The binder covers a stretch of β-sheet on the molybdopterin synthase catalytic subunit of Thermosulfuriphilus ammonigenes, a surface with hydrophobic side chains at its centre and charged ones around its rim. The structures and binding changes described here are all computed, and none has been confirmed by measurement.

Target sequence: MILVHNGIVRGLTRNGHQVERIRVKVNWQRLSELLEEARQRPGIVAVEASLKEGEFWVGEDLMYLVVAGDFRQNVLACLSELLEAIKAEVTEKEEIVIAGRG

Starting sequence of the 86-residue minibinder: DERERIIKELDGAIEWLRNNPGELPIPNYDVMYAFDMDENGKIVVLPIEAEDEYEEEEEEEYGERYERRRRKIIALFELMKRKLEQ

Predicted starting complex, target first:
Amino acid sequence: MILVHNGIVRGLTRNGHQVERIRVKVNWQRLSELLEEARQRPGIVAVEASLKEGEFWVGEDLMYLVVAGDFRQNVLACLSELLEAIKAEVTEKEEIVIAGRG
Amino acid sequence: DERERIIKELDGAIEWLRNNPGELPIPNYDVMYAFDMDENGKIVVLPIEAEDEYEEEEEEEYGERYERRRRKIIALFELMKRKLEQ
């Protein structure tokens, strides 16, 4: 079984503010460590990721995450936990909301 | 054995993506795809649920996003296959 996650820049914050663009920084060393840990999980055969850093407009691709393994439960658990770890430890996002009038 | 099985699944998924250019749903929100093999050995591709509803967008933007993502997923599957084959 192969799972692919595609993360995209959203137009609204969790607080409902309209997002114009975001700035993303990536801790590449930490990403490498997380991917290697994921590859060691039970039932996991392969893990790949493609992340971008810089500034992005709403609707642009931020990341792709691919996990391949034996059973749905193992593959899904791996991808879900890896995604949460990446969000918490690898990416740093600054949302630039539409604000002000000049 | 599991390695050889995944290589076969990657081949099937790559073939599916190449031969079905209009079939992959490409929303403008976070999405997860499952590529799996059914009882007949056919690749099944399903979007696993997303929280947000679709919003319509300009046709030209959809077409560019579609081709970019299809090619990107194929490239990642080919990379994964190469690493498994060494």

The binder's first strand pairs with the target's N-terminal strand at I2, V4 and N6. Its first helix lies near the target's I2 and V45, and its second crosses the target's E48, Y64 and V66. Each design mutates the parent, the best binder so far, which is initially the starting sequence.

## Design 1: E9D

E9, in the binder's first helix, hydrogen-bonds to the backbone of target M1. E9D leaves predicted binding unchanged. The shorter aspartate only grazes target M1 and I2, which suggests that the hydrogen bond is dispensable.

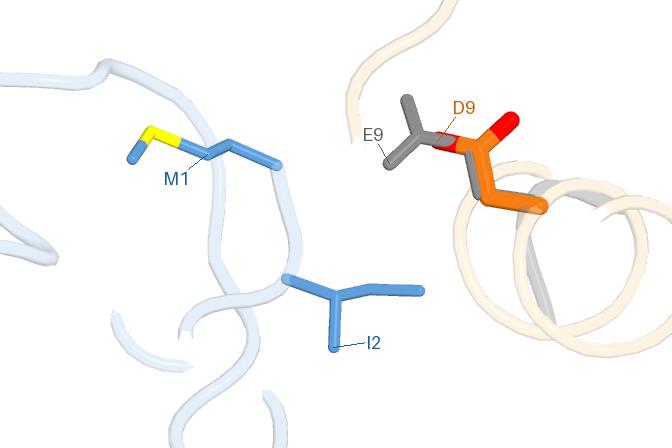
E9D beside target M1 and I2, with the old side chain gray, the new one orange and target residues blue. Here and below, any dashes link polar atoms that lie close in one sampled model; some don't hold up in repeat predictions, and the text doesn't count them.

## Design 2: I6V

I6, in the same helix, rests against target V45, A68 and G69. With I6V, we expect steady binding. Valine loses G69 but keeps the other contacts, apparently enough for this hydrophobic patch.

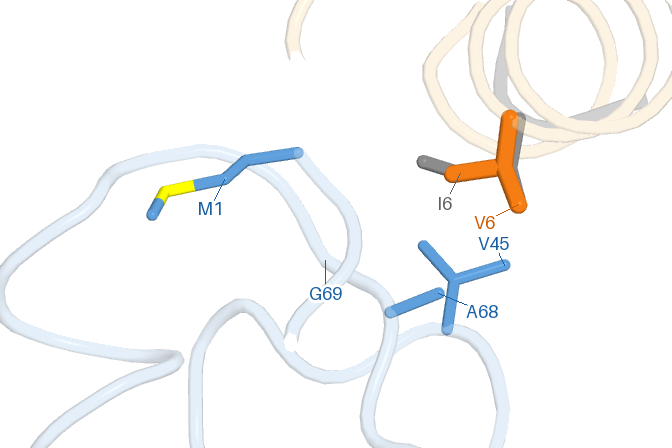
I6V with target M1, V45, A68 and G69.

## Design 3: I48V

I48, on the binder's second strand, only brushes target L3. The prediction for I48V is that binding is unaffected. Valine makes no lasting contact with the target, but there was little to lose.

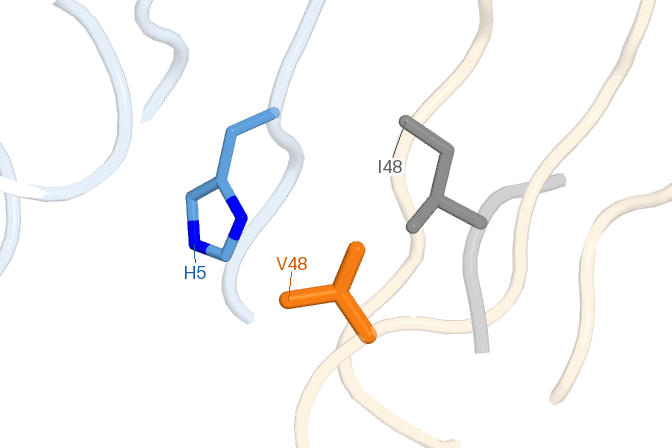
I48V near target H5, with the old binder overlaid on the new pose.

## Design 4: R68K

R68, in the binder's second helix, has a glancing contact with target D61. For R68K, the computed verdict is no change. Lysine keeps the positive charge and lies near target K52, where any repulsion seems minor.

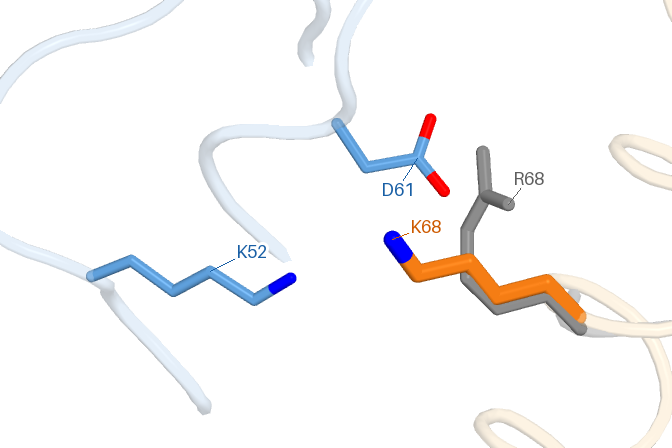
R68K with target K52 and D61.

## Design 5: V31A

V31, on the binder's first strand, pairs with the backbone of target N6. Binding of the V31A variant is expected to stay level with the parent. Alanine keeps this hydrogen bond, which involves no side-chain atoms.

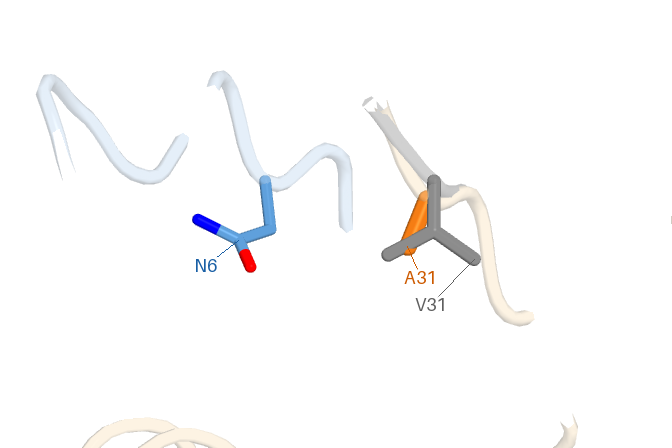
V31A opposite target N6.

## Design 6: D52S

D52 sits in a binder loop without lasting target contact. D52S leaves modelled binding as it was. Serine also stays clear of the target, so the lost charge probably matters little.

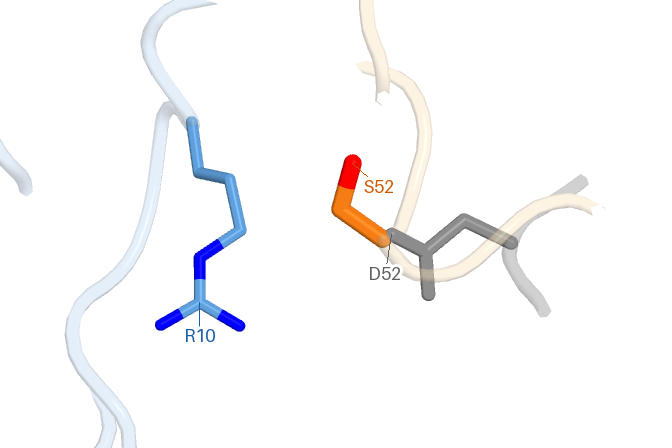
D52S near target R10.

## Design 7: D36W

D36, on the binder's first strand, touches target M1 and forms a salt bridge with target R72. If we introduce D36W, we predict tighter binding. Tryptophan gives up the salt bridge and still lies against M1. Its broad ring may bury the methionine more effectively, outweighing an ion pair that must compete with water. This design becomes the parent.

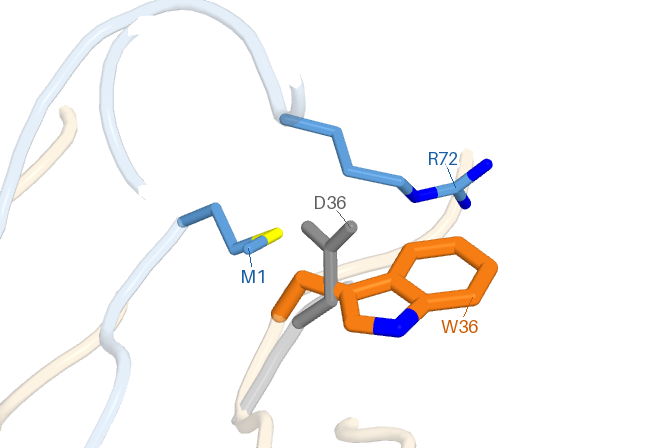
D36W with target M1 and R72.

## Design 8: L46E

L46, on the binder's second strand, makes no persistent contact with the target. For L46E, computed binding is unaffected. Glutamate forms a salt bridge with target R72, while binder R69 loses its bridge to target D61 and binder Y33 its packing against target V4. Either these changes cancel or each is worth little, and the parent stays.

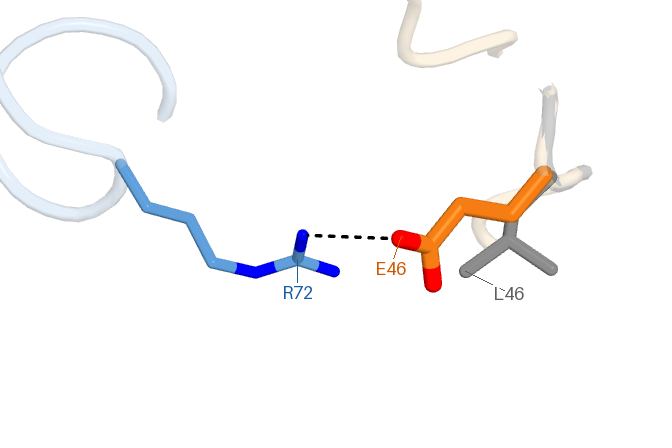
L46E beside target R72.

## Design 9: K72A

K72, in the binder's second helix, hydrogen-bonds to target S50 and leans on target Y64. If K72A is introduced, no change in binding is predicted. Alanine still touches Y64, and the lost hydrogen bond appears to contribute little.

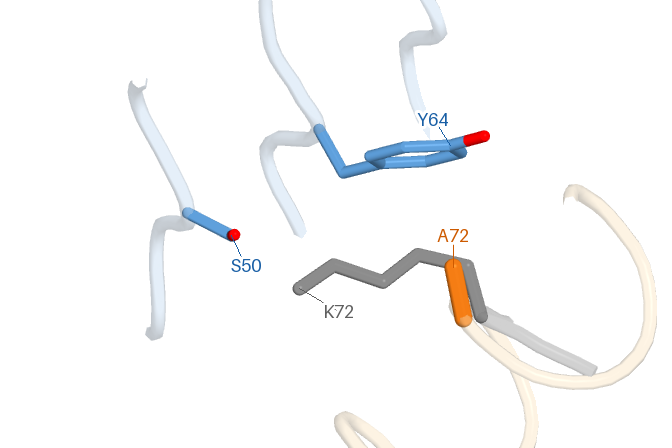
K72A with target S50 and Y64.

## Design 10: R65K+R69L+F77L

These positions all lie in the binder's second helix. R65 skims target G59, R69 forms a salt bridge with target D61, and F77 covers target I2, V4 and V66. With R65K+R69L+F77L, binding is expected to decrease relative to the parent.

K65 has no stable target contact, L69 settles against target N6 and Y64, and L77 hardly reaches the phenylalanine's former partners. A poorly filled hydrophobic centre is a plausible cause, although the mutations cannot be separated.

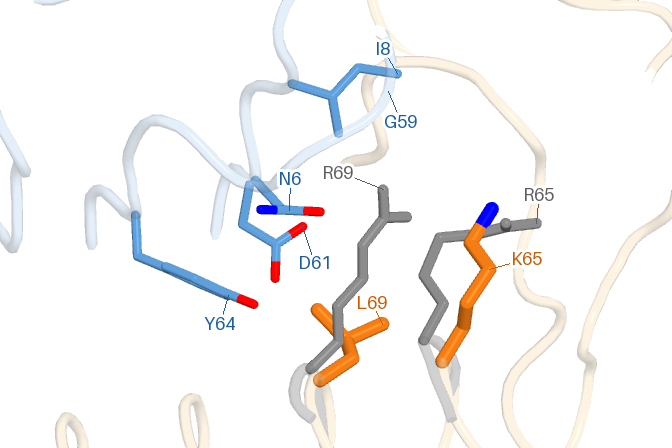
R69L and R65K with target N6, I8, G59, D61 and Y64.

## Design 11: R65M+R69L+K83R

Here R65, near target G59, and R69, paired with target D61, change together with K83, which bridges to target E48 close to the like-charged target R39. R65M+R69L+K83R weakens predicted binding.

M65 and R83 reproduce the old contacts, and L69 again meets target N6 and Y64. Suspicion falls on R69L, shared with the previous design, since leucine cannot hydrogen-bond to these partly polar surroundings. It is never tested alone, however, and both designs also replace R65 and lose the packing of binder Y33 against target V4.

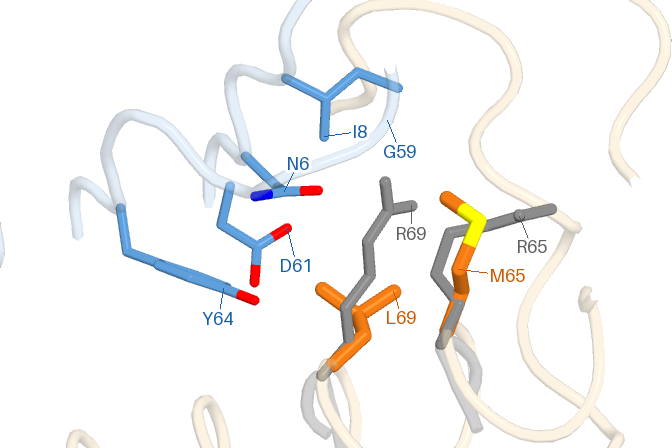
R69L and R65M with target N6, I8, G59, D61 and Y64.

## Design 12: M32I+Y33F+P47I

On the binder's first strand, M32 contacts target L3, H5 and L79, and Y33 both pairs with and packs against target V4. P47, on the second strand, has no lasting target contact. With M32I+Y33F+P47I, we expect binding to hold steady. I32 touches its neighbours only lightly, F33 keeps the tyrosine's contacts, and I47 remains unengaged. The preserved backbone pairing may explain this tolerance.

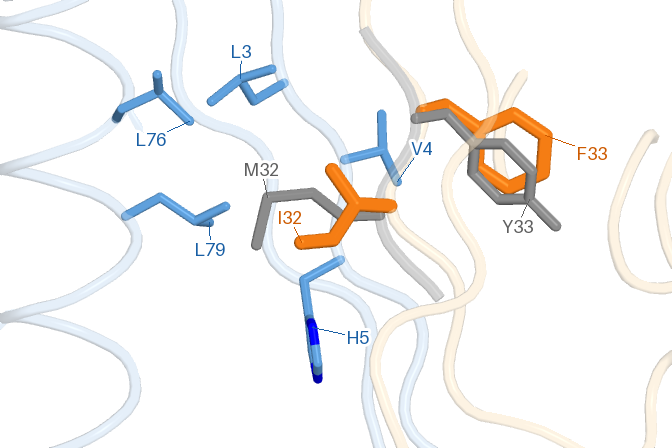
M32I and Y33F with target L3, V4, H5, L76 and L79.

## Design 13: E2A+Y33F+M37L

E2, in the binder's first helix, touches target D70, Y33 lies against target V4, and M37, on the first strand, makes no regular contact. The prediction for E2A+Y33F+M37L is unaffected binding. A2 grazes target V45, L37 stays off the target, and F33 keeps the backbone bond to V4 without the packing. The tyrosine hydroxyl again seems unnecessary.

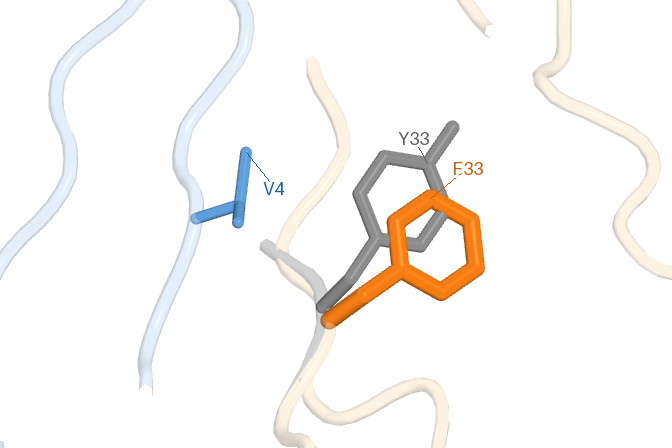
Y33F opposite target V4.

## Design 14: I26V+V31A+L79K

The binder's loop residue I26 has no stable target contact, V31 pairs with target N6, and L79, in the second helix, rests against target E48. For I26V+V31A+L79K, the computed verdict is improvement.

V26 stays off the target and A31 keeps the pairing. K79 retains the packing against E48 and adds a salt bridge, a better match for a carboxylate than leucine offers. As V31A alone was neutral on the earlier parent, L79K is the likeliest contributor, though it is not isolated. The gain comes despite binder R69 losing its bridge to target D61. All three mutations pass into the new parent.

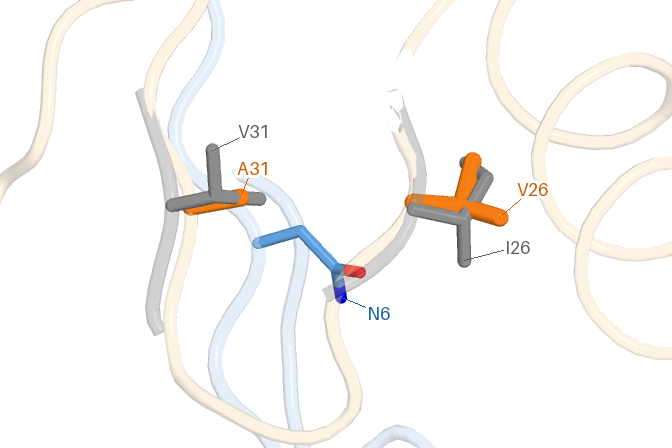
V31A and I26V, with target N6.

## Design 15: E9A+E51F+R68A

In the parent, E9 bonds to the backbone of target M1, the loop residue E51 has no lasting target contact, and R68 brushes target D61. Binding of E9A+E51F+R68A is expected to fall below the parent's.

A9 just reaches target I2, F51 and A68 find no steady partner, and binder W36 no longer packs against target M1. Since E9D lost the hydrogen bond without penalty, the disturbed tryptophan contact may matter more, but no single mutation can be blamed.

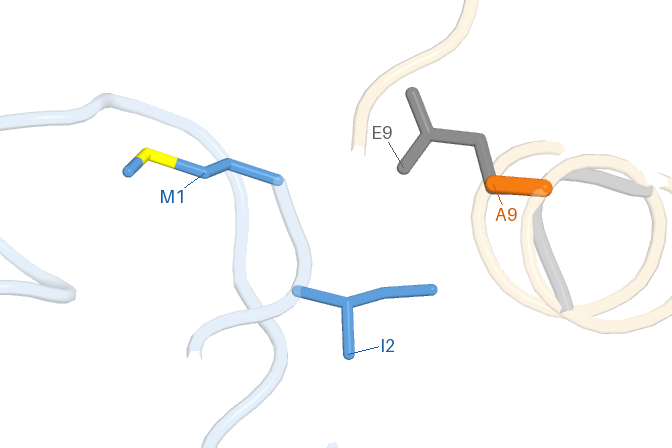
E9A with target M1 and I2.

## Design 16: E9N+N28V+L84I

Besides E9, bonded to target M1, this design changes the loop residue N28, which grazes target I8, and L84, which meets target A46 from the second helix. E9N+N28V+L84I greatly weakens predicted binding. N9 trades the hydrogen bond for packing against target I2, while V28 and I84 keep their predecessors' contacts. These small shifts do not explain so large a loss.

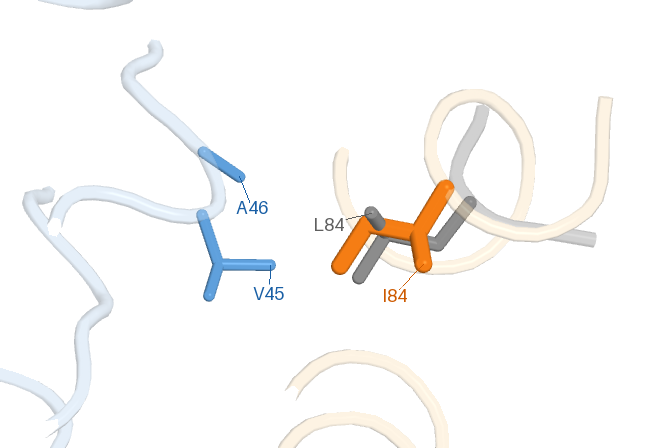
L84I with target V45 and A46.

## Design 17: L10Y+D30K+A31E

L10, in the binder's first helix, packs against target I2. The loop residue D30 touches target H5 and hydrogen-bonds to the backbone of target I8, and A31 pairs with target N6. With L10Y+D30K+A31E, we predict much looser binding.

Y10 reaches target I2 and A68, while binder I6 loses its contact with A68. K30 lets go of the target, and E31 keeps the pairing and adds a salt bridge to target R10. Lysine cannot accept a backbone hydrogen bond as aspartate can, and tyrosine may crowd the hydrophobic patch. Either could outweigh the new ion pair.

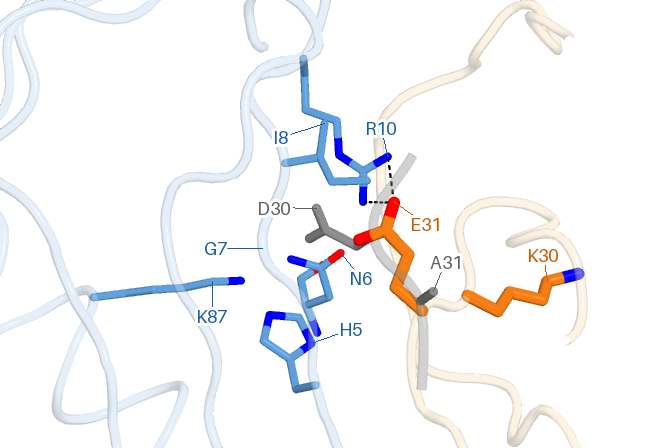
A31E and D30K with target H5, N6, G7, I8, R10 and K87.

## What the target wants from a binder

The best design overall is design 14, which carries I26V+V31A+D36W+L79K and has a confidently predicted interface.

Final sequence: DERERIIKELDGAIEWLRNNPGELPVPNYDAMYAFWMDENGKIVVLPIEAEDEYEEEEEEEYGERYERRRRKIIALFEKMKRKLEQ

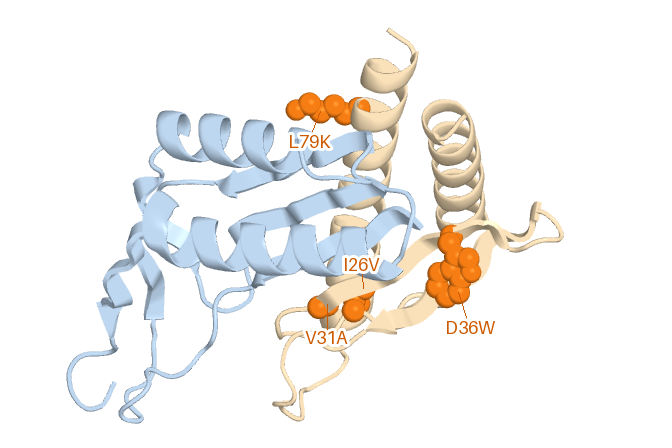
The final complex, with the target pale blue, the binder pale orange and side chains that differ from the start as orange spheres.

The predictions favor a binder whose positions 31, 33 and 35 pair with the backbone of target N6, V4 and I2. Alanine suffices at 31, and either tyrosine or phenylalanine serves at 33. Binder I6, L10, I73, L76, F77, M80 and L84 cover the sheet with hydrophobic side chains, although several are never varied. At the rim, the models favor tryptophan at 36 against target M1 and, less certainly, lysine at 79 joining binder K83 at target E48.

The predictions also suggest keeping binder D30 and R69 for their polar contacts, and avoiding a smaller residue at 77 or a bulkier one at 10, though each caution rests on combined mutations. A new salt bridge is no guarantee of better predicted binding, since those made to target R72 and R10 come with no net gain.